The target is a bacterial ArsR family transcriptional regulator.

Target sequence: MRPLTHPSTDDVSLEAILHALSDPVRMAIYAELEHADGPQSCTRFATALERGIPKSTLSQHFRVLREAGLVHSERQGVEMRNTSRRADIDRRFPGLLDAIMSAYRQQMGERSTPAS

Starting antibody Fv, numbered sequentially along each chain: VH: QVQLQQSGPRLVRPSQTLSLTCAISGDSVSKSLIAWNWIRQSPSRGLEWLGYTFYYYGWYNDYAVSVKSRITVNPDTSRNQFTLQLNSVTPEDTALYYCARSVLGRTIEYWGQGTLVTVSS VL: QSALTQPASVSGSPGQSITISCTGTSSDVVDINYASWYQQHPDKAPKVLLYYASKRASGVSSRFSGSKSGNTASLTISGLQAEDQADYHCSSLGTEPAYVFGGGTKLTVL

Predicted structure:
């Protein structure tokens, strides 16, 4: 079984973050993890999508997020538990994720975060 | 902003097909990863999610097991709308039907006005 | 036979606080962390009040608050007003069906 690859904070690149979040599935997964209360074995967005796409495709999306430095994954029994690496990305690129997440919520028409 | 306007017949005979339409303004039915839902409400069952369709490099559906053999939800990109078809209806399908929009896998935030459909002879 | 259980009715007097519970039958079937609350007046569509158990939707009065504990979400309405008389529905994400609704709670303001 291959070890999970997580870049160090200093090795996180802007290009990898932008590439990882350029896909609407990966953006939605990341956005849900930002609001999650603790580690998630599978986001509810991902569960809904699994009914329509292959499981291997979804696993690849999580891998891209993990290898870009956006998500920390750890094996817990037969489950994979995922959390956002928000603090690390904020240290590496201050303000970047705030801007991206704000634009994403506006584009999607969500009302879950009323004011800042 | 996003608005959903429903249309369709209010009376359907048993064994026939119930068909309803939901027109969308302020958004696109083909916006990626938006779920276009149908939900019904009756005194005996309350609110009941029936199914949705969404787009992501193609169209996908999910339906509640209770109606899965009889339901179809279809997008219509040319008219910017989506439809419900429920086959072989019985009087137990009498309900107030809503269309609704959510981001896939998230809270339903936008509801149509509702269409009361009666199934009787 | 919903996977989410609500009381059928609650009542309160103007100015009081009331709480409506919504309990999942199993965390494997419904995830209460994603609980939502809707207010529905007669002849109107449901209107979302709360998401993620406790976050208020845009434009919703701070008199509406939510919490969760274990497999139960709670909606609290403080400073009860006559216009709060309505049906209140909880919902959450489930395994089957994808959206689960409670049976609804009729709130009467006396």
């Amino acid at each position: 079984m291959r070890p999970l690859t997580h870049p160090s904070t200093d090795d996180v690149s802007l290009e990898a973050i932008l590439h990882a979040l350029s896909d609407p599935v990966r953006m939605a997964i990341y956005a849900e993890l930002e609001h999650a209360d603790g580690p998630q074995s599978c986001t509810r967005f991902a569960t809904a999508l699994e009914r329509g796409i292959p499981k291997s495709t979804l696993s690849q999306h999580f891998r891209v997020l993990r290898e870009a430095g956006l998500v920390h994954s750890e094996r817990q029994g037969v489950e994979m538990r995922n959390t956002s690496r928000r603090a690390d990305i904020d240290r590496r690129f201050p303000g970047l994720l705030d801007a991206i997440m704000s634009a994403y919520r506006q584009q999607m028409g969500e009302r879950s975060t009323p004011a800042s | 902003q996003v608005q959903l306007q429903q249309s369709g017949p209010r009376l359907v005979r048993p064994s026939q097909t119930l068909s309803l339409t939901c027109a969308i303004s302020g958004d696109s039915v083909s916006k990626s990863l938006i779920a276009w839902n149908w939900i019904r409400q009756s005194p005996s069952r309350g609110l009941e999610w029936l199914g949705y369709t969404f787009y992501y490099y193609g169209w996908y559906n999910d339906y509640a097991v209770s109606v899965k053999s009889r339901i179809t939800v279809n997008p219509d990109t040319s008219r910017n709308q989506f439809t419900l078809q429920l086959n072989s209806v019985t009087p137990e399908d009498t309900a107030l039907y809503y269309c609704a929009r959510s981001v896939l896998g998230r809270t339903i935030e936008y509801w149509g006005q509702g269409t009361l459909v009666t199934v009787s002879s | 036979q919903s996977a989410l259980t609500q009381p059928a009715s609650v009542s309160g007097s103007p100015g009081q606080s009331i709480t409506i519970s919504c309990t999942g039958t199993s965390s494997d079937v419904v995830d209460i962390n994603y609980a939502s609350w809707y207010q529905q007046h007669p002849d109107k569509a449901p209107k979302v009040l709360l998401y993620y158990a406790s976050k208020r939707a845009s434009g919703v009065s701070s008199r509406f608050s939510g919490s969760k504990s274990g497999n139960t979400a709670s909606l609290t309405i403080s400073g009860l007003q006559a216009e709060d008389q309505a049906d209140y529905h909880c919902s959450s994400l489930g395994t089957e069906p994808a959206y689960v609704f409670g049976g609804g709670t009729k709130l009467t303001v006396l």

All structures, gains, losses and neutral effects described here are computed estimates, not measurements.

In round 1, with glutamate in place of heavy-chain Leu33, the predicted interface is far worse than that of the starting design. Leucine rests against target Pro24 and Val25, whereas the variant cannot be placed reliably on the target. A carboxylate probably suits this nonpolar patch poorly, since it would shed water without gaining a polar partner.

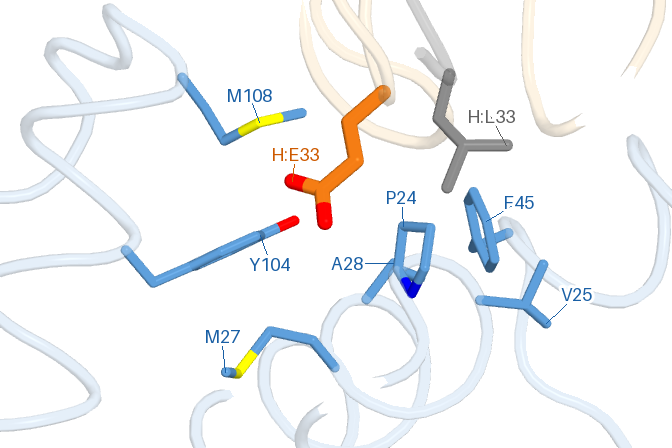
Glutamate (orange) in place of heavy-chain Leu33 (gray), laid onto the earlier pose, with target Pro24, Val25 and Ala28 (blue). Throughout, dashed lines are the polar contacts of just the one model drawn; a bond that most other predictions lack is treated as absent in the text.

In round 2, the variant with histidine in place of heavy-chain Glu109 is predicted to bind about as tightly as the starting design. Glutamate lies against target Arg111 and hydrogen-bonds to its backbone. Histidine makes no lasting contact, although heavy-chain Phe54 now meets target Ile53. The lost contacts seem dispensable or compensated, and the edit is not kept.

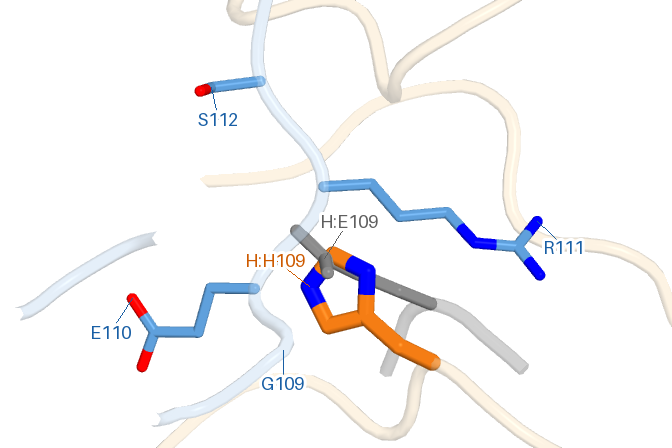
Histidine in place of heavy-chain Glu109, with target Glu110, Arg111 and Ser112.

In round 3, with histidine in place of light-chain Thr95, the modelled complex stays about as stable as before. Both residues hydrogen-bond to target Arg51 through their own backbone, which may explain why the side chain matters little. Threonine stays.

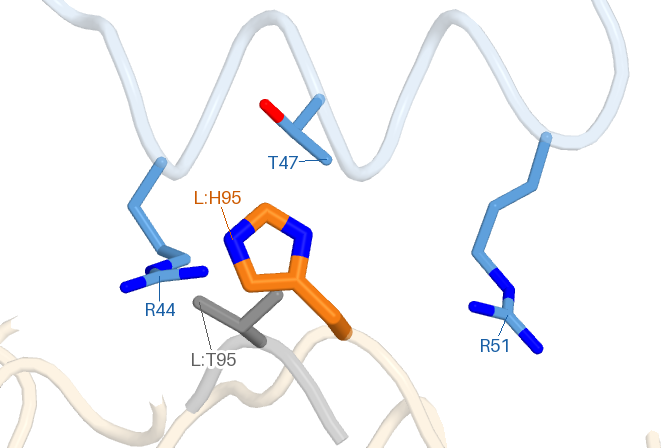
Histidine in place of light-chain Thr95, with target Arg44, Thr47 and Arg51.

Round 4 puts glutamate in place of light-chain Tyr34 and asparagine in place of light-chain Tyr52, and the computed interface is worse than the starting one. Position 34 still touches target Arg44, but its hydrogen bond to target Glu32 gives way to a pair of nearby negative charges. Asparagine only grazes target His35, where tyrosine packs, and heavy-chain Arg106 loses its bond to the backbone of target Ala28. Repulsion and lost packing may both contribute.

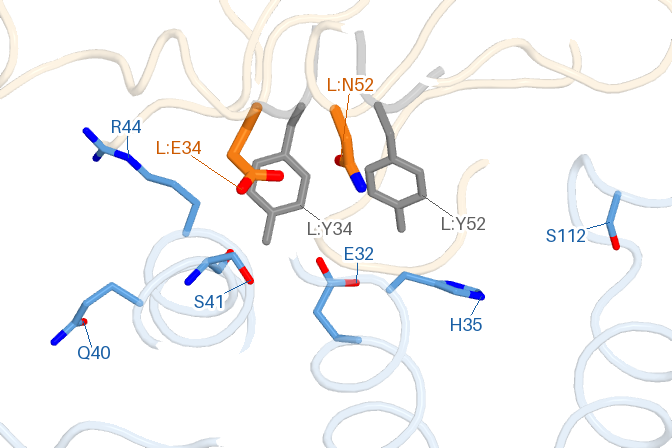
Glutamate and asparagine in place of light-chain Tyr34 and Tyr52, with target Glu32, His35 and Arg44.

In round 5, the variant with lysine in place of heavy-chain Tyr60 and proline in place of light-chain Ala57 is expected to bind more tightly than the starting design. Lysine largely gives up tyrosine's contact with target Gly52 and Ile53, while proline settles against target Arg111, which alanine scarcely reaches. The ring's added surface may help, but neither edit is tested alone. Both are carried forward in the best design so far.

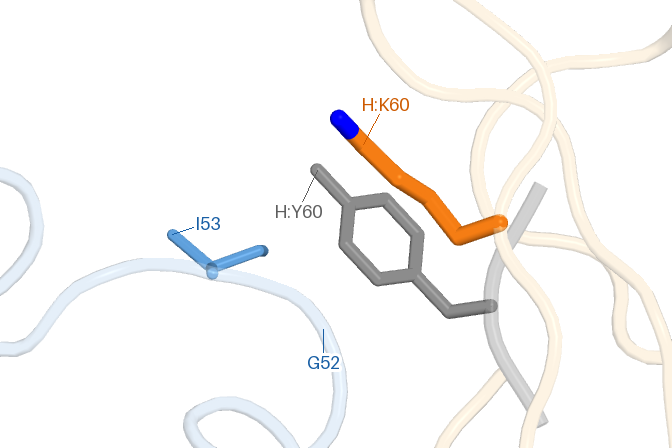
Lysine in place of heavy-chain Tyr60, with target Gly52 and Ile53.

In round 6, owing to tryptophan in place of light-chain Tyr52 and asparagine in place of light-chain Arg56, the modelled complex weakens sharply. Tryptophan still meets target His35 but lacks tyrosine's packing and hydrogen bond with target Glu32, while position 56 loses only a faint contact with target Pro114. The antibody shifts, giving up light-chain contacts with target Arg44 and Phe45. The larger ring may fit poorly, though its effect is not isolated.

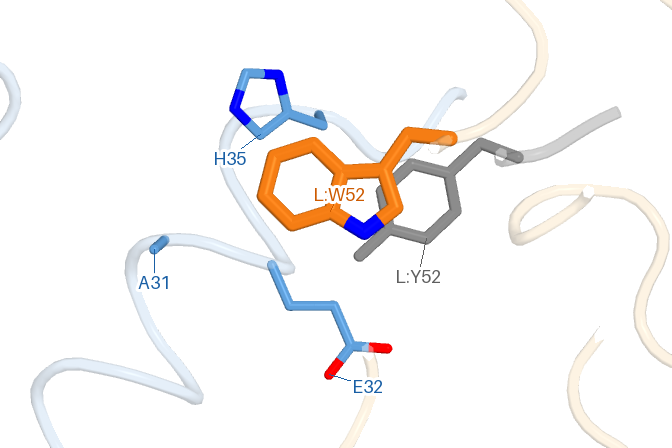
Tryptophan in place of light-chain Tyr52, with target Glu32 and His35.

In round 7, with isoleucine in place of heavy-chain Lys31 and threonine in place of heavy-chain Tyr110, the predicted interface roughly equals that of the best design so far. Hydrogen bonds to the backbones of target Gln107 and Gly109 disappear, and threonine finds no stable partner. Isoleucine leans on target Met108, a nonpolar contact that may offset these losses. Neither edit is kept.

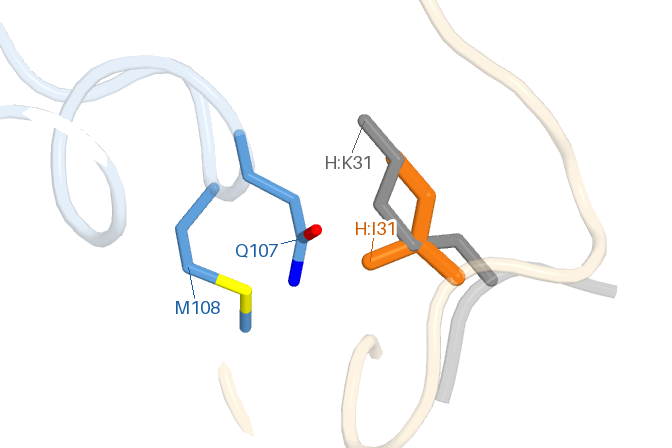
Isoleucine in place of heavy-chain Lys31, with target Gln107 and Met108.

In round 8, the variant with phenylalanine in place of heavy-chain Ser32 and leucine in place of heavy-chain Val103 is predicted to bind less tightly than the best design so far. The two positions keep their respective partners, target Pro24 and Met108. However, heavy-chain Tyr56 loses packing against target Asp23 and Pro24, as does light-chain Tyr34 against target Phe45. The added bulk may disturb the fit elsewhere.

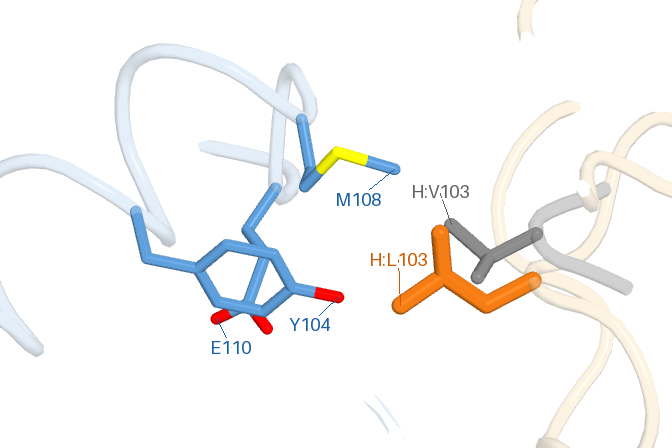
Leucine in place of heavy-chain Val103, with target Tyr104, Met108 and Glu110.

In round 9, with lysine in place of heavy-chain Tyr52 and leucine in place of heavy-chain Tyr110, the complex is expected to weaken. Neither new residue engages the target, removing Tyr52's marginal contacts and Tyr110's bond to the backbone of target Gly109. Elsewhere, contacts form with target Asp23, Ala28 and Arg111, while others with Arg44 and Met108 vanish. Since round 7 tolerates losing the same bond, lysine may be the costlier edit, but the contacts do not settle this.

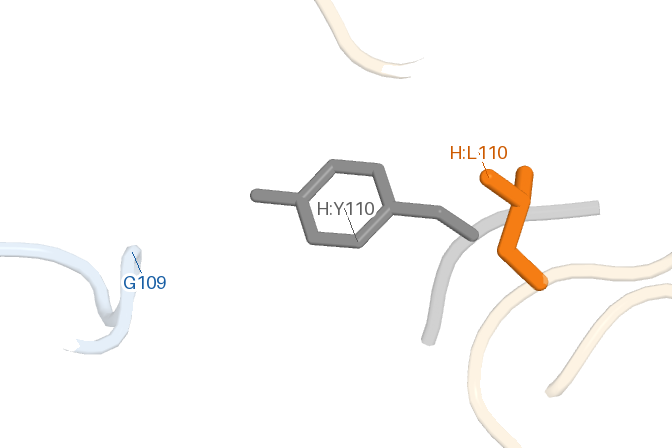
Leucine in place of heavy-chain Tyr110, with target Gly109.

Round 10 puts phenylalanine in place of heavy-chain Leu33 and tyrosine in place of heavy-chain Arg106, and the computed interface is far worse than that of the best design so far. No dependable pose emerges. Before the edits, leucine covers target Pro24 and Val25, and arginine hydrogen-bonds to target His35 and forms a salt bridge with target Glu110. Crowding and loss of charge pairing are both plausible causes.

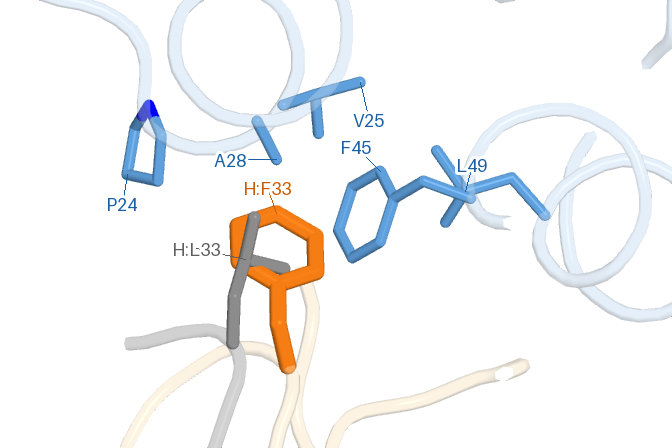
Phenylalanine in place of heavy-chain Leu33, with target Pro24, Val25 and Phe45.

In round 11, the variant with histidine in place of heavy-chain Arg106 and aspartate in place of light-chain Ser58 is predicted to bind less tightly than the best design so far. Histidine, shorter and mostly uncharged, loses arginine's bonds to target His35 and Glu110. Aspartate gains a hydrogen bond to target Thr113, where serine only skims the same loop, but this apparently fails to compensate.

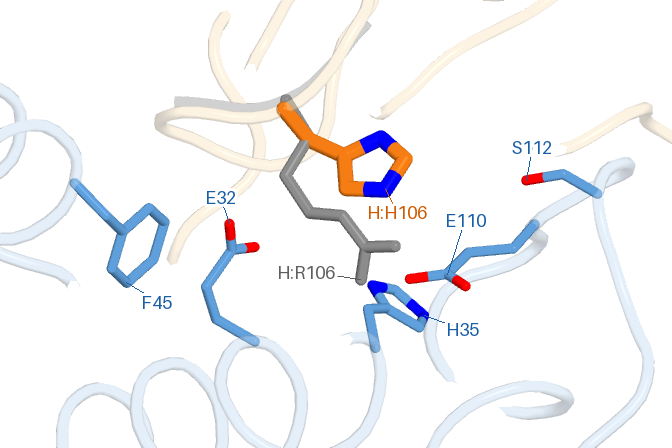
Histidine in place of heavy-chain Arg106, with target Glu32, His35 and Glu110.

In round 12, owing to tyrosine in place of heavy-chain Phe54 and arginine in place of heavy-chain Tyr57, the modelled complex strengthens. Arginine forms a salt bridge with target Asp23, which the old tyrosine hardly reaches. Position 54 eases away from target Gly52 as heavy-chain Lys60 moves against it. The new charge pair is a plausible explanation, although the edits are not separated. Both are carried forward.

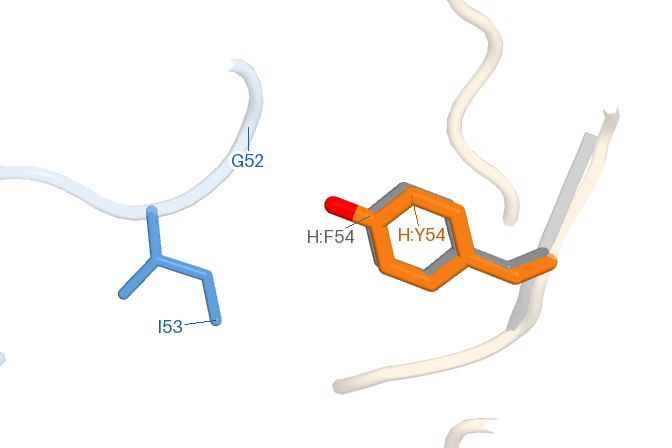
Tyrosine in place of heavy-chain Phe54, with target Gly52 and Ile53.

In round 13, with valine in place of heavy-chain Tyr56 and glycine in place of light-chain Asp28, the predicted interface is far worse than that of the best design so far. The variant's placement is uncertain. Tyrosine hydrogen-bonds to target Asp23 and His61 and nestles among Asp23, Pro24, Val25 and Ile53, whereas the light-chain aspartate merely brushes target Arg44. Losing the ring and its hydroxyl is probably the greater cost.

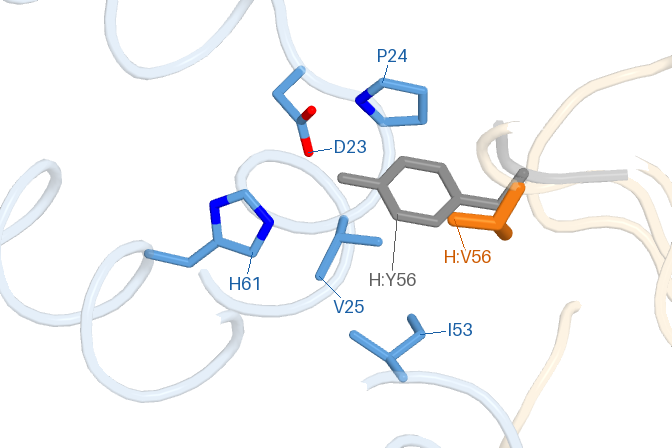
Valine in place of heavy-chain Tyr56, laid onto the earlier pose, with target Asp23, Pro24, Val25, Ile53 and His61.

In round 14, the variant with serine in place of light-chain Tyr52 and valine in place of light-chain Gly94 is expected to bind far less tightly than the best design so far. Serine loses tyrosine's packing against target His35, and position 94 remains peripheral. Heavy-chain Leu104 gains contact with target Ala48, but a bond to target Ala28 and two light-chain interactions with target Arg44 disappear. Together with rounds 4 and 6, this suggests a preference for tyrosine at light-chain position 52.

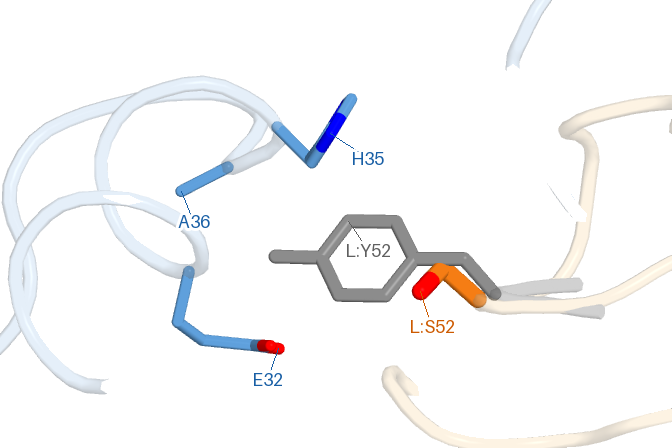
Serine in place of light-chain Tyr52, with target Glu32, His35 and Ala36.

In round 15, with tryptophan in place of heavy-chain Leu33 and isoleucine in place of heavy-chain Tyr56, the complex is predicted to weaken greatly. Both original residues sit against target Pro24 and Val25, and without them no trustworthy pose is found. Enlarging one while stripping the other of its hydrogen bonds probably spoils the fit to this shared patch.

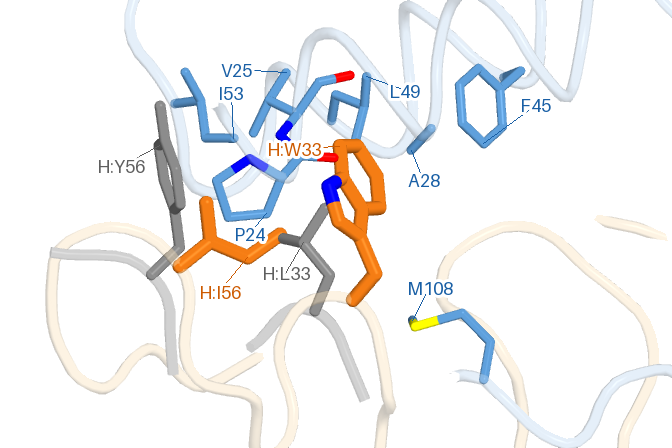
Tryptophan and isoleucine in place of heavy-chain Leu33 and Tyr56, laid onto the earlier pose, with target Pro24, Val25 and Ile53.

In round 16, with leucine in place of heavy-chain Gly105, the computed interface is better than that of the best design so far. Glycine offers almost no contact, whereas leucine packs against target Phe45, Ala48 and Leu49. Heavy-chain Leu104 releases target Leu49, and heavy-chain Arg106 trades bonds with target Ala28 and Glu32 for one with His35. Covering this nonpolar helix face likely outweighs the losses, and the edit is kept.

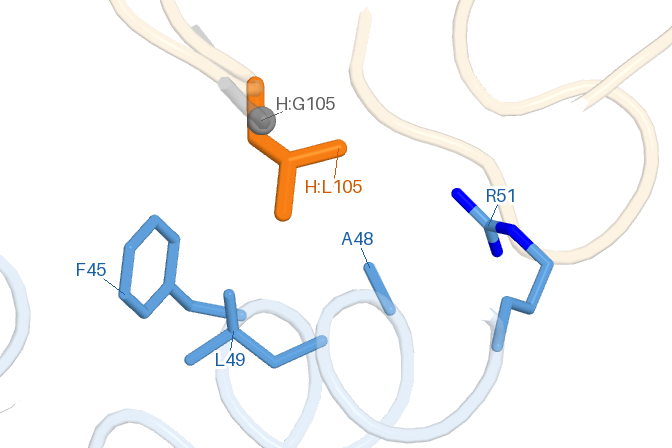
Leucine in place of heavy-chain Gly105, with target Phe45, Ala48 and Leu49.

The best design overall combines heavy-chain Tyr54, Arg57, Lys60 and Leu105 with light-chain Pro57, and its predicted interface is far better than the starting one.

Its sequence: VH: QVQLQQSGPRLVRPSQTLSLTCAISGDSVSKSLIAWNWIRQSPSRGLEWLGYTYYYRGWKNDYAVSVKSRITVNPDTSRNQFTLQLNSVTPEDTALYYCARSVLLRTIEYWGQGTLVTVSS VL: QSALTQPASVSGSPGQSITISCTGTSSDVVDINYASWYQQHPDKAPKVLLYYASKRPSGVSSRFSGSKSGNTASLTISGLQAEDQADYHCSSLGTEPAYVFGGGTKLTVL

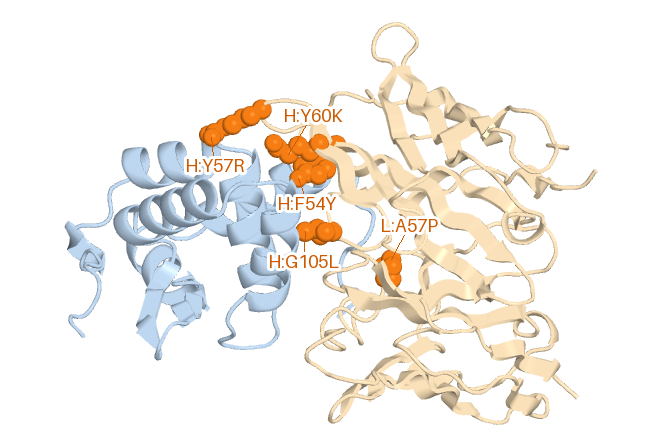
The whole final complex, with the target pale blue, the antibody pale orange and the side chains that differ from the start as orange spheres.

The predictions favor a binder that covers target Pro24 and Val25 with a medium-sized aliphatic residue, heavy-chain Leu33, and a hydrogen-bonding aromatic one, heavy-chain Tyr56. They also favor leucine at heavy-chain position 105 against target Phe45, Ala48 and Leu49, the only gain traced to a single edit. Around these patches, paired edits point to heavy-chain arginines at 57 and 106, facing target Asp23 and Glu110, and light-chain tyrosines at 34 and 52, facing target Glu32, His35 and Arg44. Heavy-chain positions 31, 109 and 110 and light-chain position 95 appear more tolerant.

The predictions argue against a negative charge at heavy-chain position 33. With the caveat that these edits come in pairs, they also disfavor large rings there, extra bulk at heavy-chain positions 32 and 103, an acid beside target Glu32, and replacement of heavy-chain Tyr56, heavy-chain Arg106 or light-chain Tyr52.